The starting design is an 84-residue minibinder of three helices, set against a YtkA-like domain-containing protein from Bradyrhizobium. Its first helix lies along a target helix and the loop after it, its second reaches from there across the target's strands, and its third meets those strands too.

Target sequence: MRSAGYAWYLVTIAALAASPVTAQQPPLALHIHTEHAMFQVLISPGHVGTDSFVLQLMSGDGSLLPVKEATLTLSLPGRGIAPLARKATLGGDGYWHVADVPIPQPGRWHLRIDARTASQNITLEDDVEVPAR

Starting design: NPLTKEELEKELKELVAFYKEAGEEYQKMKDKITKRRLAFNIELLRLYLRKMLKALMTPGKEDEARYYHKQGKKTKRRIKEILA

Here is the predicted structure of the unmutated complex.
């Protein structure tokens, strides 16, 4: 532990507490990768209710994959809720968007992304803890 | 050789400074599509820097801090490419 230690950590915590791009609660984020693909996901506002998803679908080297079709599937295992599947829309920003996704309960949601390119289908999965609020 | 804790702390300070500069560029950006690209990557950078900080504050998590440092550097590179 450095002798002047905690002061710069506190300054850094404060600098990262707010976002210059949103005035409200920061989004949830997932970083899901293998050797061959890296999918990065922002979920806004990132709690129970209606959420928007933005997907950055990249190859393992960090370039955007030439995805033709992407599908987001959310499930909450063991809660009797049918999985929700939504087709993502490619935005002019080069990222894939799913608007107005209902998340009716808090918990550990299972997220699956299926991305189809001309040559392959790539599926990455992860869990995300969604708070009530 | 992997970065030491002290080197990671210096890197984090530099990345936080860049993050603030990127936020200022975002506020000035007029092109709607570029602004959306910046917003996504700035939020992602924020997440990686918070995870890096948390790992640095946790004894024994230096490898996790190095991982998020690498992700933060990649995200900085993407932001610079967007601004170029």

All structures and binding outcomes here are computed predictions, and none is a measurement. Each step makes one or more replacements in the parent sequence, the best design so far, which stays the same unless noted. Residues belong to the binder unless marked as the target's.

Problem: Does the Y26I+F40V+E43L variant still hold onto the target as well as before?

Solution: No, it is predicted to hold on far less well. In the parent sequence, Y26 in helix 1 touches target V21, while in helix 2 F40 rests on the strands and E43 hydrogen bonds to target S19. The variant cannot be placed reliably, and no single replacement can be blamed.

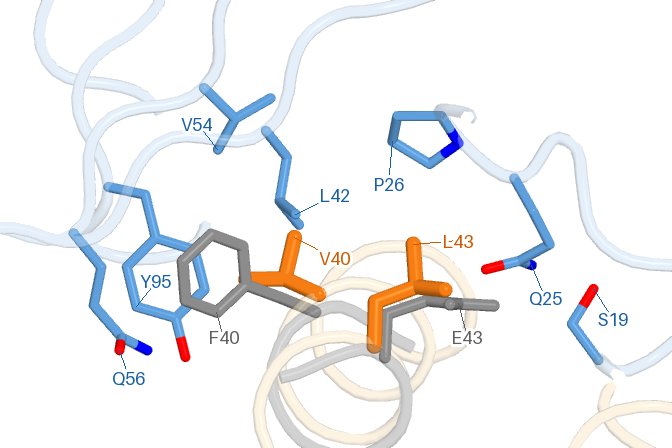
F40V and E43L, with old side chains gray, new ones orange, and target residues including S19, L42, V54 and Y95 blue. The close-ups each come from a single predicted structure, whose polar contacts are dashed; a bond that most other predictions lack is treated as absent in the text.

Problem: Is binding enhanced by K5W+I33R+I42Y?

Solution: No, predicted binding is diminished. Position 5 in helix 1 trades a faint touch of target Y9 for target R2. In helix 2, R33 swaps packing for a hydrogen bond to the backbone of target G92, and Y42 keeps isoleucine's partners. Losses elsewhere, including R36's salt bridge to target D93, may outweigh the additions.

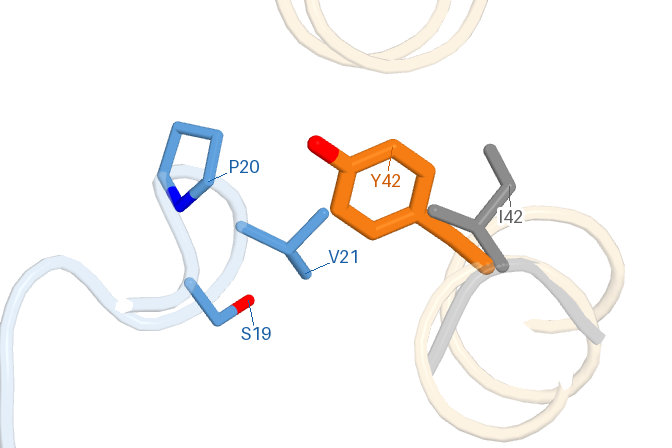
I42Y beside target S19, P20 and V21.

Problem: Should I prioritize L53E+I82L when choosing which binders to make?

Solution: There is no particular reason to, as computed binding is about the same. E53 in helix 2 keeps leucine's contacts with target Y9, T12 and I13 and adds hydrogen bonds, which may offset the cost of putting a charge on a greasy surface. Position 82 in helix 3 loses only a marginal contact.

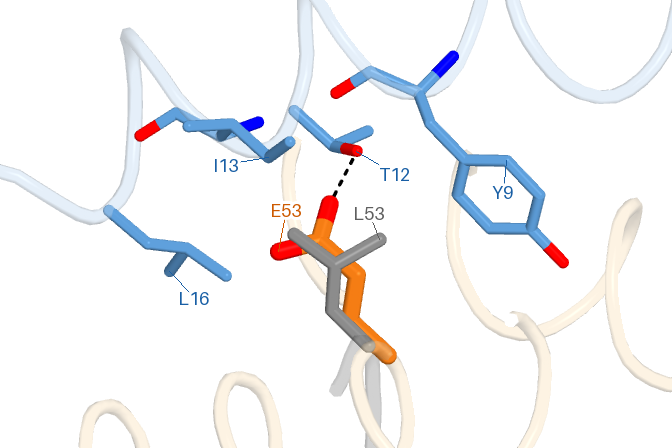
L53E with target Y9, T12, I13 and L16.

Problem: Is M29T an upgrade over the parent sequence?

Solution: Yes, it is a large predicted upgrade, and T29 is carried forward. Neither methionine nor threonine at this loop position makes lasting contact with the target, so the contacts do not explain the gain. A small polar residue may better suit the turn between helices 1 and 2.

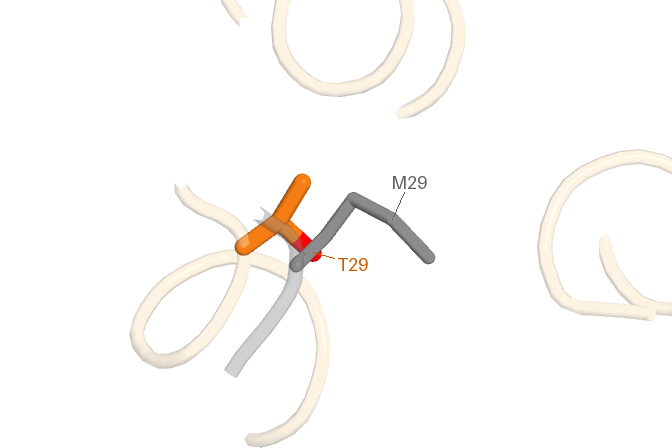
M29T, with no target residue near enough to be drawn.

Problem: With R36S, does the binder hold on as well as before?

Solution: Yes, about as well in the prediction. R36 in helix 2 only grazes target D93 in this parent sequence, so there is probably little to lose, and serine reaches the same aspartate with a hydrogen bond.

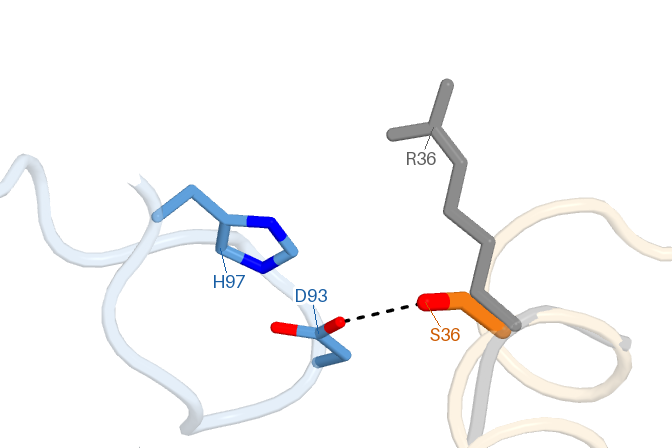
R36S near target D93 and H97.

Problem: Does F40W+N41A+L44Y enhance binding?

Solution: No, modelled binding is greatly diminished. All three face the strands from helix 2. W40 gives up target Q40 and Q56 and reaches target H97, A41 loses the hydrogen bond to target Y95, and Y44 spreads beyond leucine's contact with target Q40. Crowding and the missing bond could both contribute.

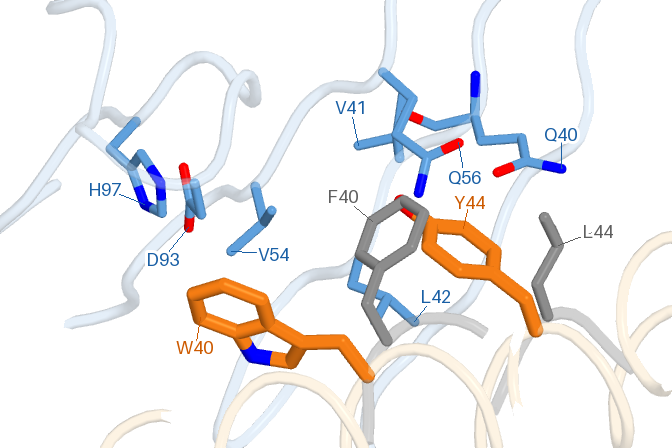
F40W and L44Y against target Q40, V41, L42, V54, Q56 and H97.

Problem: Does K20T+F40L deserve priority among binders to make?

Solution: Not particularly, since expected binding is essentially unchanged. T20 in helix 1 drops a glancing contact with target A15. L40 loses target Q40 but still covers target L42, V54, Q56 and Y95, suggesting that this patch accepts a hydrophobic side chain without a ring.

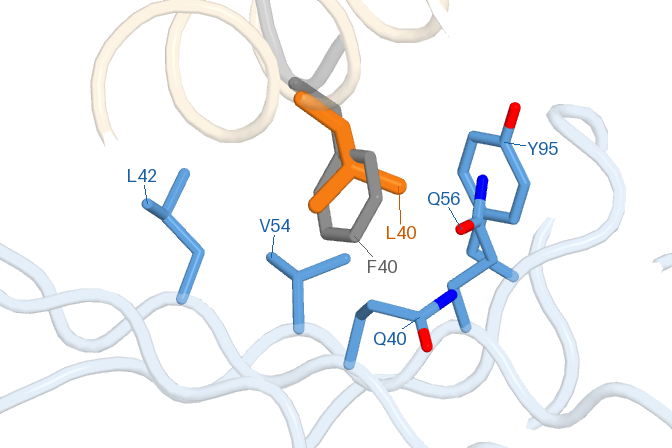
F40L among target Q40, L42, V54, Q56 and Y95.

Problem: Is N41E an upgrade for binding?

Solution: No, it is a steep predicted downgrade. N41 hydrogen bonds to target Y95, whereas glutamate only brushes target Q56, and nearby E43 slips off target P27 and L42. The site seems to prefer a short, neutral amide, which can both donate and accept hydrogen bonds.

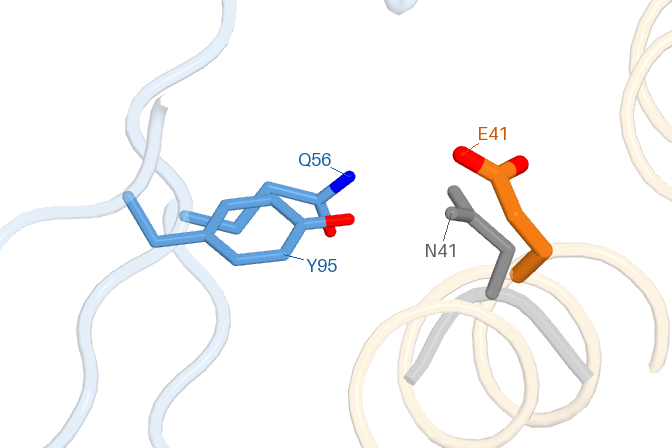
N41E beside target Q56 and Y95.

Problem: Does the E9D+F40I variant keep its hold on the target?

Solution: Yes, it is predicted to hold even better, and both replacements enter the parent sequence. D9 in helix 1 keeps glutamate's hydrogen bond to target Y9, and K5 now bonds there too. I40 retains target L42, V54 and Y95 but leaves target Q40 and Q56, the latter gaining a bond from N41. Either replacement could be responsible.

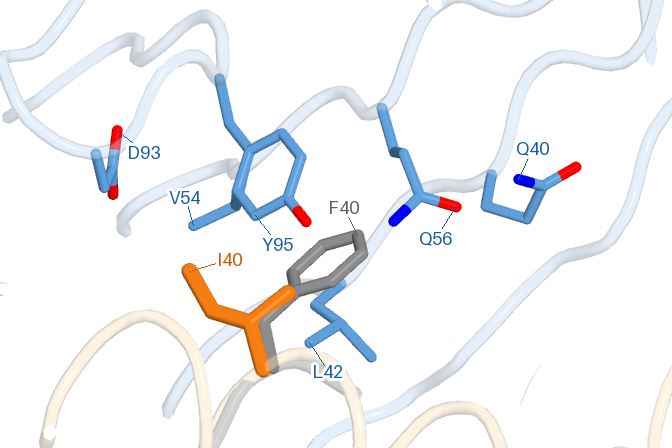
F40I with target Q40, L42, V54, Q56 and Y95.

Problem: Is binding to the target enhanced by L44Y alone?

Solution: No, it is sharply diminished in the prediction. L44 nestles against target Q40 and L42. Tyrosine keeps both, reaches target V41 and Q56, and bonds to the strand's backbone. The longer contact list does not explain the loss, though a rigid ring may be too bulky for helix 2 to seat properly.

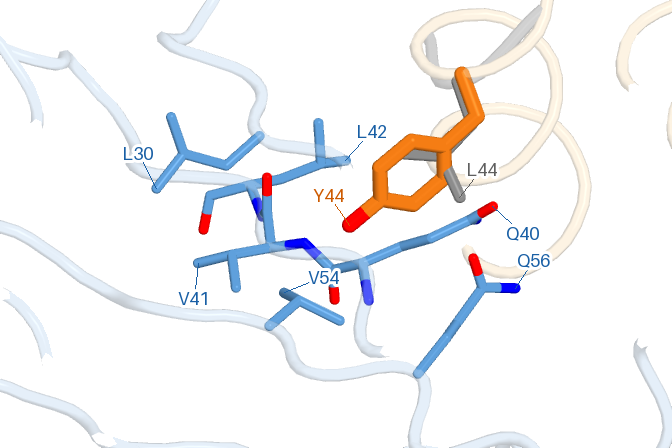
L44Y against target L30, Q40, V41, L42 and Q56.

Problem: Should I put L56Y high on the list to make?

Solution: No, move it down, because computed binding falls a long way. L56 in helix 2 hardly reaches target Y9, while tyrosine presses against it. K5 loses its bond to that residue and D9 its packing, so the ring may disturb helix 1's grip.

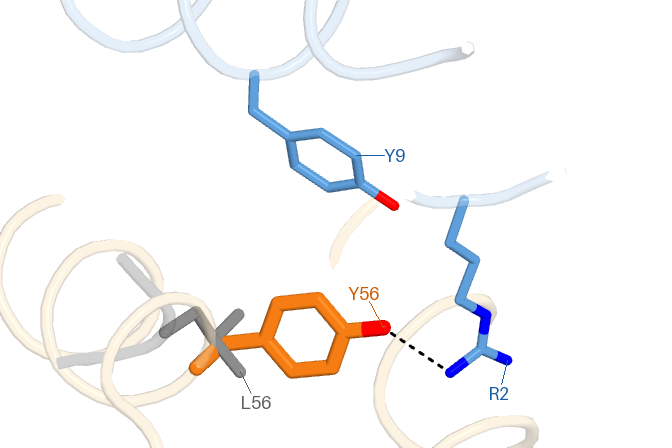
L56Y near target R2 and Y9.

Problem: Is Q71L an upgrade on the parent sequence?

Solution: No, it is modelled as a major downgrade. Both glutamine and leucine lean on target H31 from helix 3, so that contact does not account for it. Elsewhere, L47 parts from target L30 and R78 from target G62, which may reflect a shift in seating.

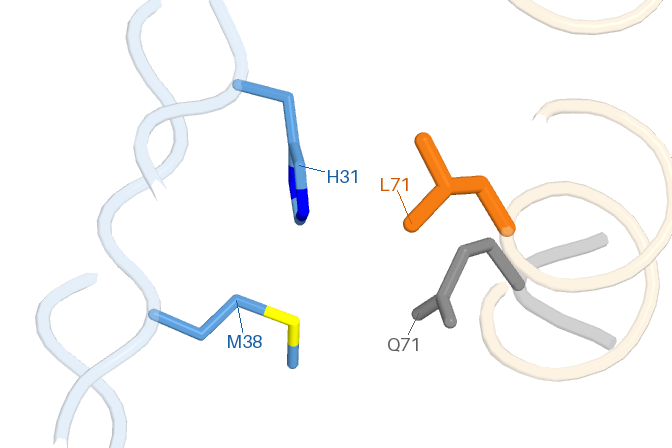
Q71L beside target H31 and M38.

Problem: Does the E43R variant hold onto the target as well as its parent?

Solution: No, its predicted hold is far weaker. E43 hydrogen bonds to target S19 and fits among target V21, P27 and L42. With arginine, no dependable bound arrangement emerges. A longer side chain of opposite charge probably cannot fit this junction of loop and strand.

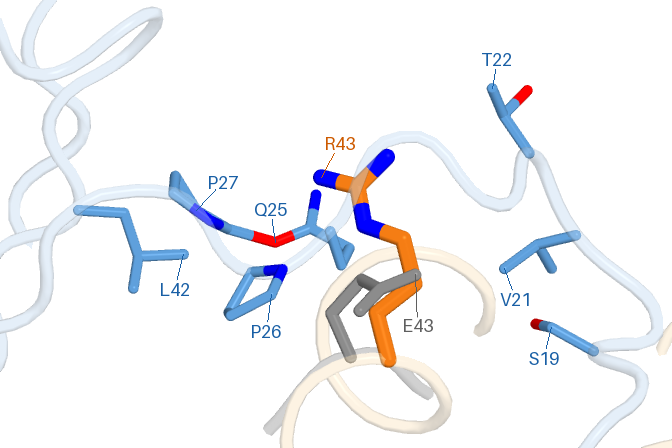
E43R among target S19, V21, T22, P27 and L42.

Problem: Is binding enhanced in the D9E+Y19F+N41E variant?

Solution: No, expected binding is much diminished. E9 still bonds to target Y9, but F19 in helix 1 lacks the hydroxyl that bonds to the backbone of target A18. E41 keeps target Y95 and loses the bond to target Q56. Given its earlier result, N41E might be enough to explain the drop.

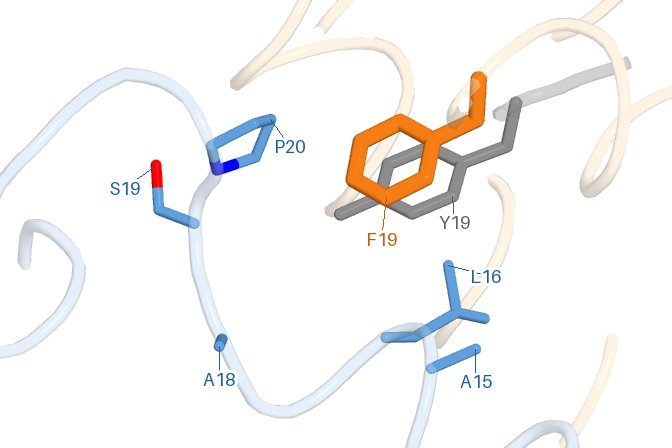
Y19F with target L16, A18, S19 and P20.

Problem: Should R78K be a priority for making?

Solution: No, deprioritize it, as predicted binding falls steeply. R78 in helix 3 hydrogen bonds to the backbone of target G62, while lysine turns to target Q56. The charge is the same, so arginine's reach and broad hydrogen-bonding tip are probably what count.

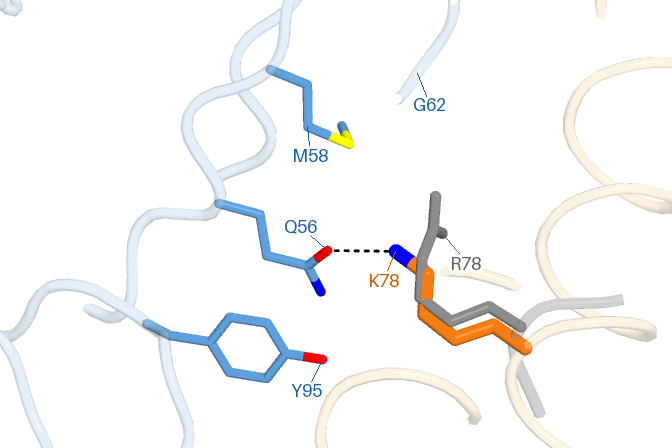
R78K near target Q56, M58 and G62.

Problem: Does I33L+R50K+K74M amount to an upgrade?

Solution: No, the prediction is a large downgrade. L33 sits closer to target G92 and D93, and M74 in helix 3 leaves the fringe of a target loop for target M38. In helix 2, K50 still touches target L16 but loses arginine's bond to its backbone, a plausible cost that this step cannot isolate.

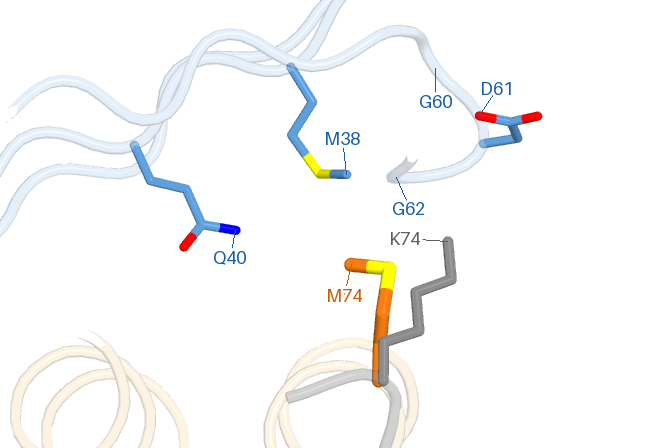
K74M with target M38, G60, D61 and G62.

Problem: Does the binder hold on just as well with Y67F?

Solution: No, it is expected to hold on much less well. The ring in helix 3 still lies against target H31 and H33, but the hydrogen bond to target H31 disappears. Since only a hydroxyl is removed, that bond is the likely reason.

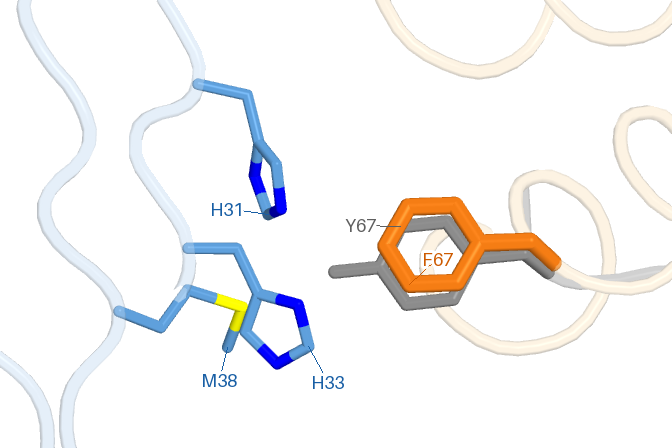
Y67F beside target H31, H33 and M38.

Problem: Does I40F+L44M+Y68W enhance binding to the target?

Solution: Yes, predicted binding is enhanced, and all three are carried forward. F40 regains target Q40 and Q56, flexible M44 keeps target Q40 while releasing target L42, and W68 in helix 3 settles against target H31, which tyrosine only skims. Fuller coverage of the strands may help, but the credit belongs to the set.

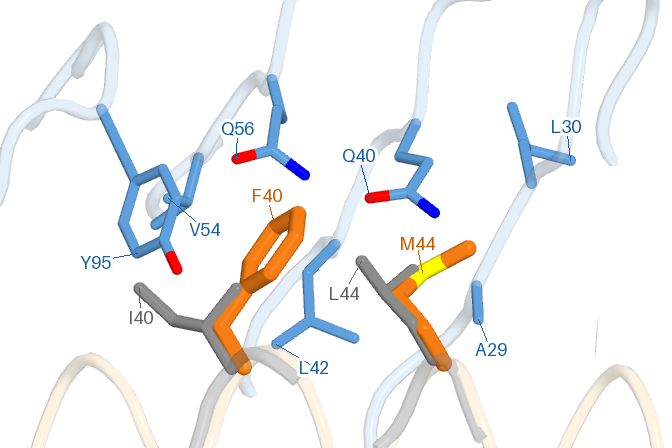
I40F and L44M over target Q40, L42, V54, Q56 and Y95.

Problem: Should I prioritize R37K+N41I?

Solution: No, deprioritize it, because modelled binding falls. K37 in helix 2 shifts from target Y95 to target D93, and I41 has no lasting contact where asparagine makes a hydrogen bond. Both withdraw from target Y95, which may explain the decline.

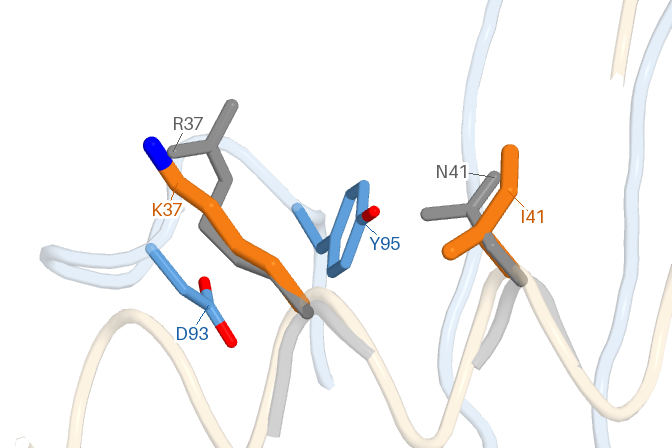
R37K and N41I near target D93 and Y95.

The best design overall is the starting sequence with E9D+M29T+L44M+Y68W, position 40 having returned to phenylalanine. It is predicted to bind far better than the start, with a confidently modelled interface.

Final design: NPLTKEELDKELKELVAFYKEAGEEYQKTKDKITKRRLAFNIEMLRLYLRKMLKALMTPGKEDEARYWHKQGKKTKRRIKEILA

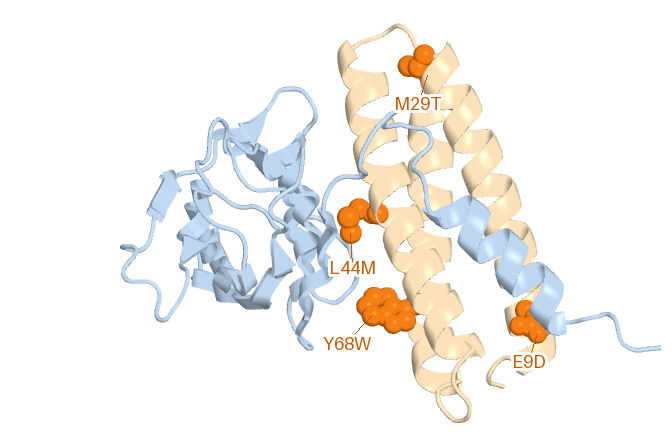
The whole final complex, with the target pale blue, the binder pale orange and side chains that differ from the start as orange spheres.

The predictions favor a binder whose second helix carries the interface. They want a hydrophobic residue at 40 over target L42, V54 and Y95, where phenylalanine, isoleucine and leucine all appear workable, with leucine or methionine at 44. Beside these they favor asparagine at 41 for target Y95 and glutamate at 43 for target S19. Y19, R46 and R50 bond to the target's backbone from L16 to A18, though none is tested alone.

On helix 3, the predictions favor tyrosine at 67 and glutamine at 71 beside target H31, and arginine at 78 for the backbone of target G62. Threonine at loop position 29 helps without a lasting contact, while D9, M44 and W68 have support only in combinations.

The choices predicted to weaken binding are tyrosine at 44 or 56, glutamate at 41, arginine at 43, leucine at 71, and the mild-looking Y67F and R78K. Against this target, keeping well-placed polar groups appears to count for more than adding bulk to gain contacts.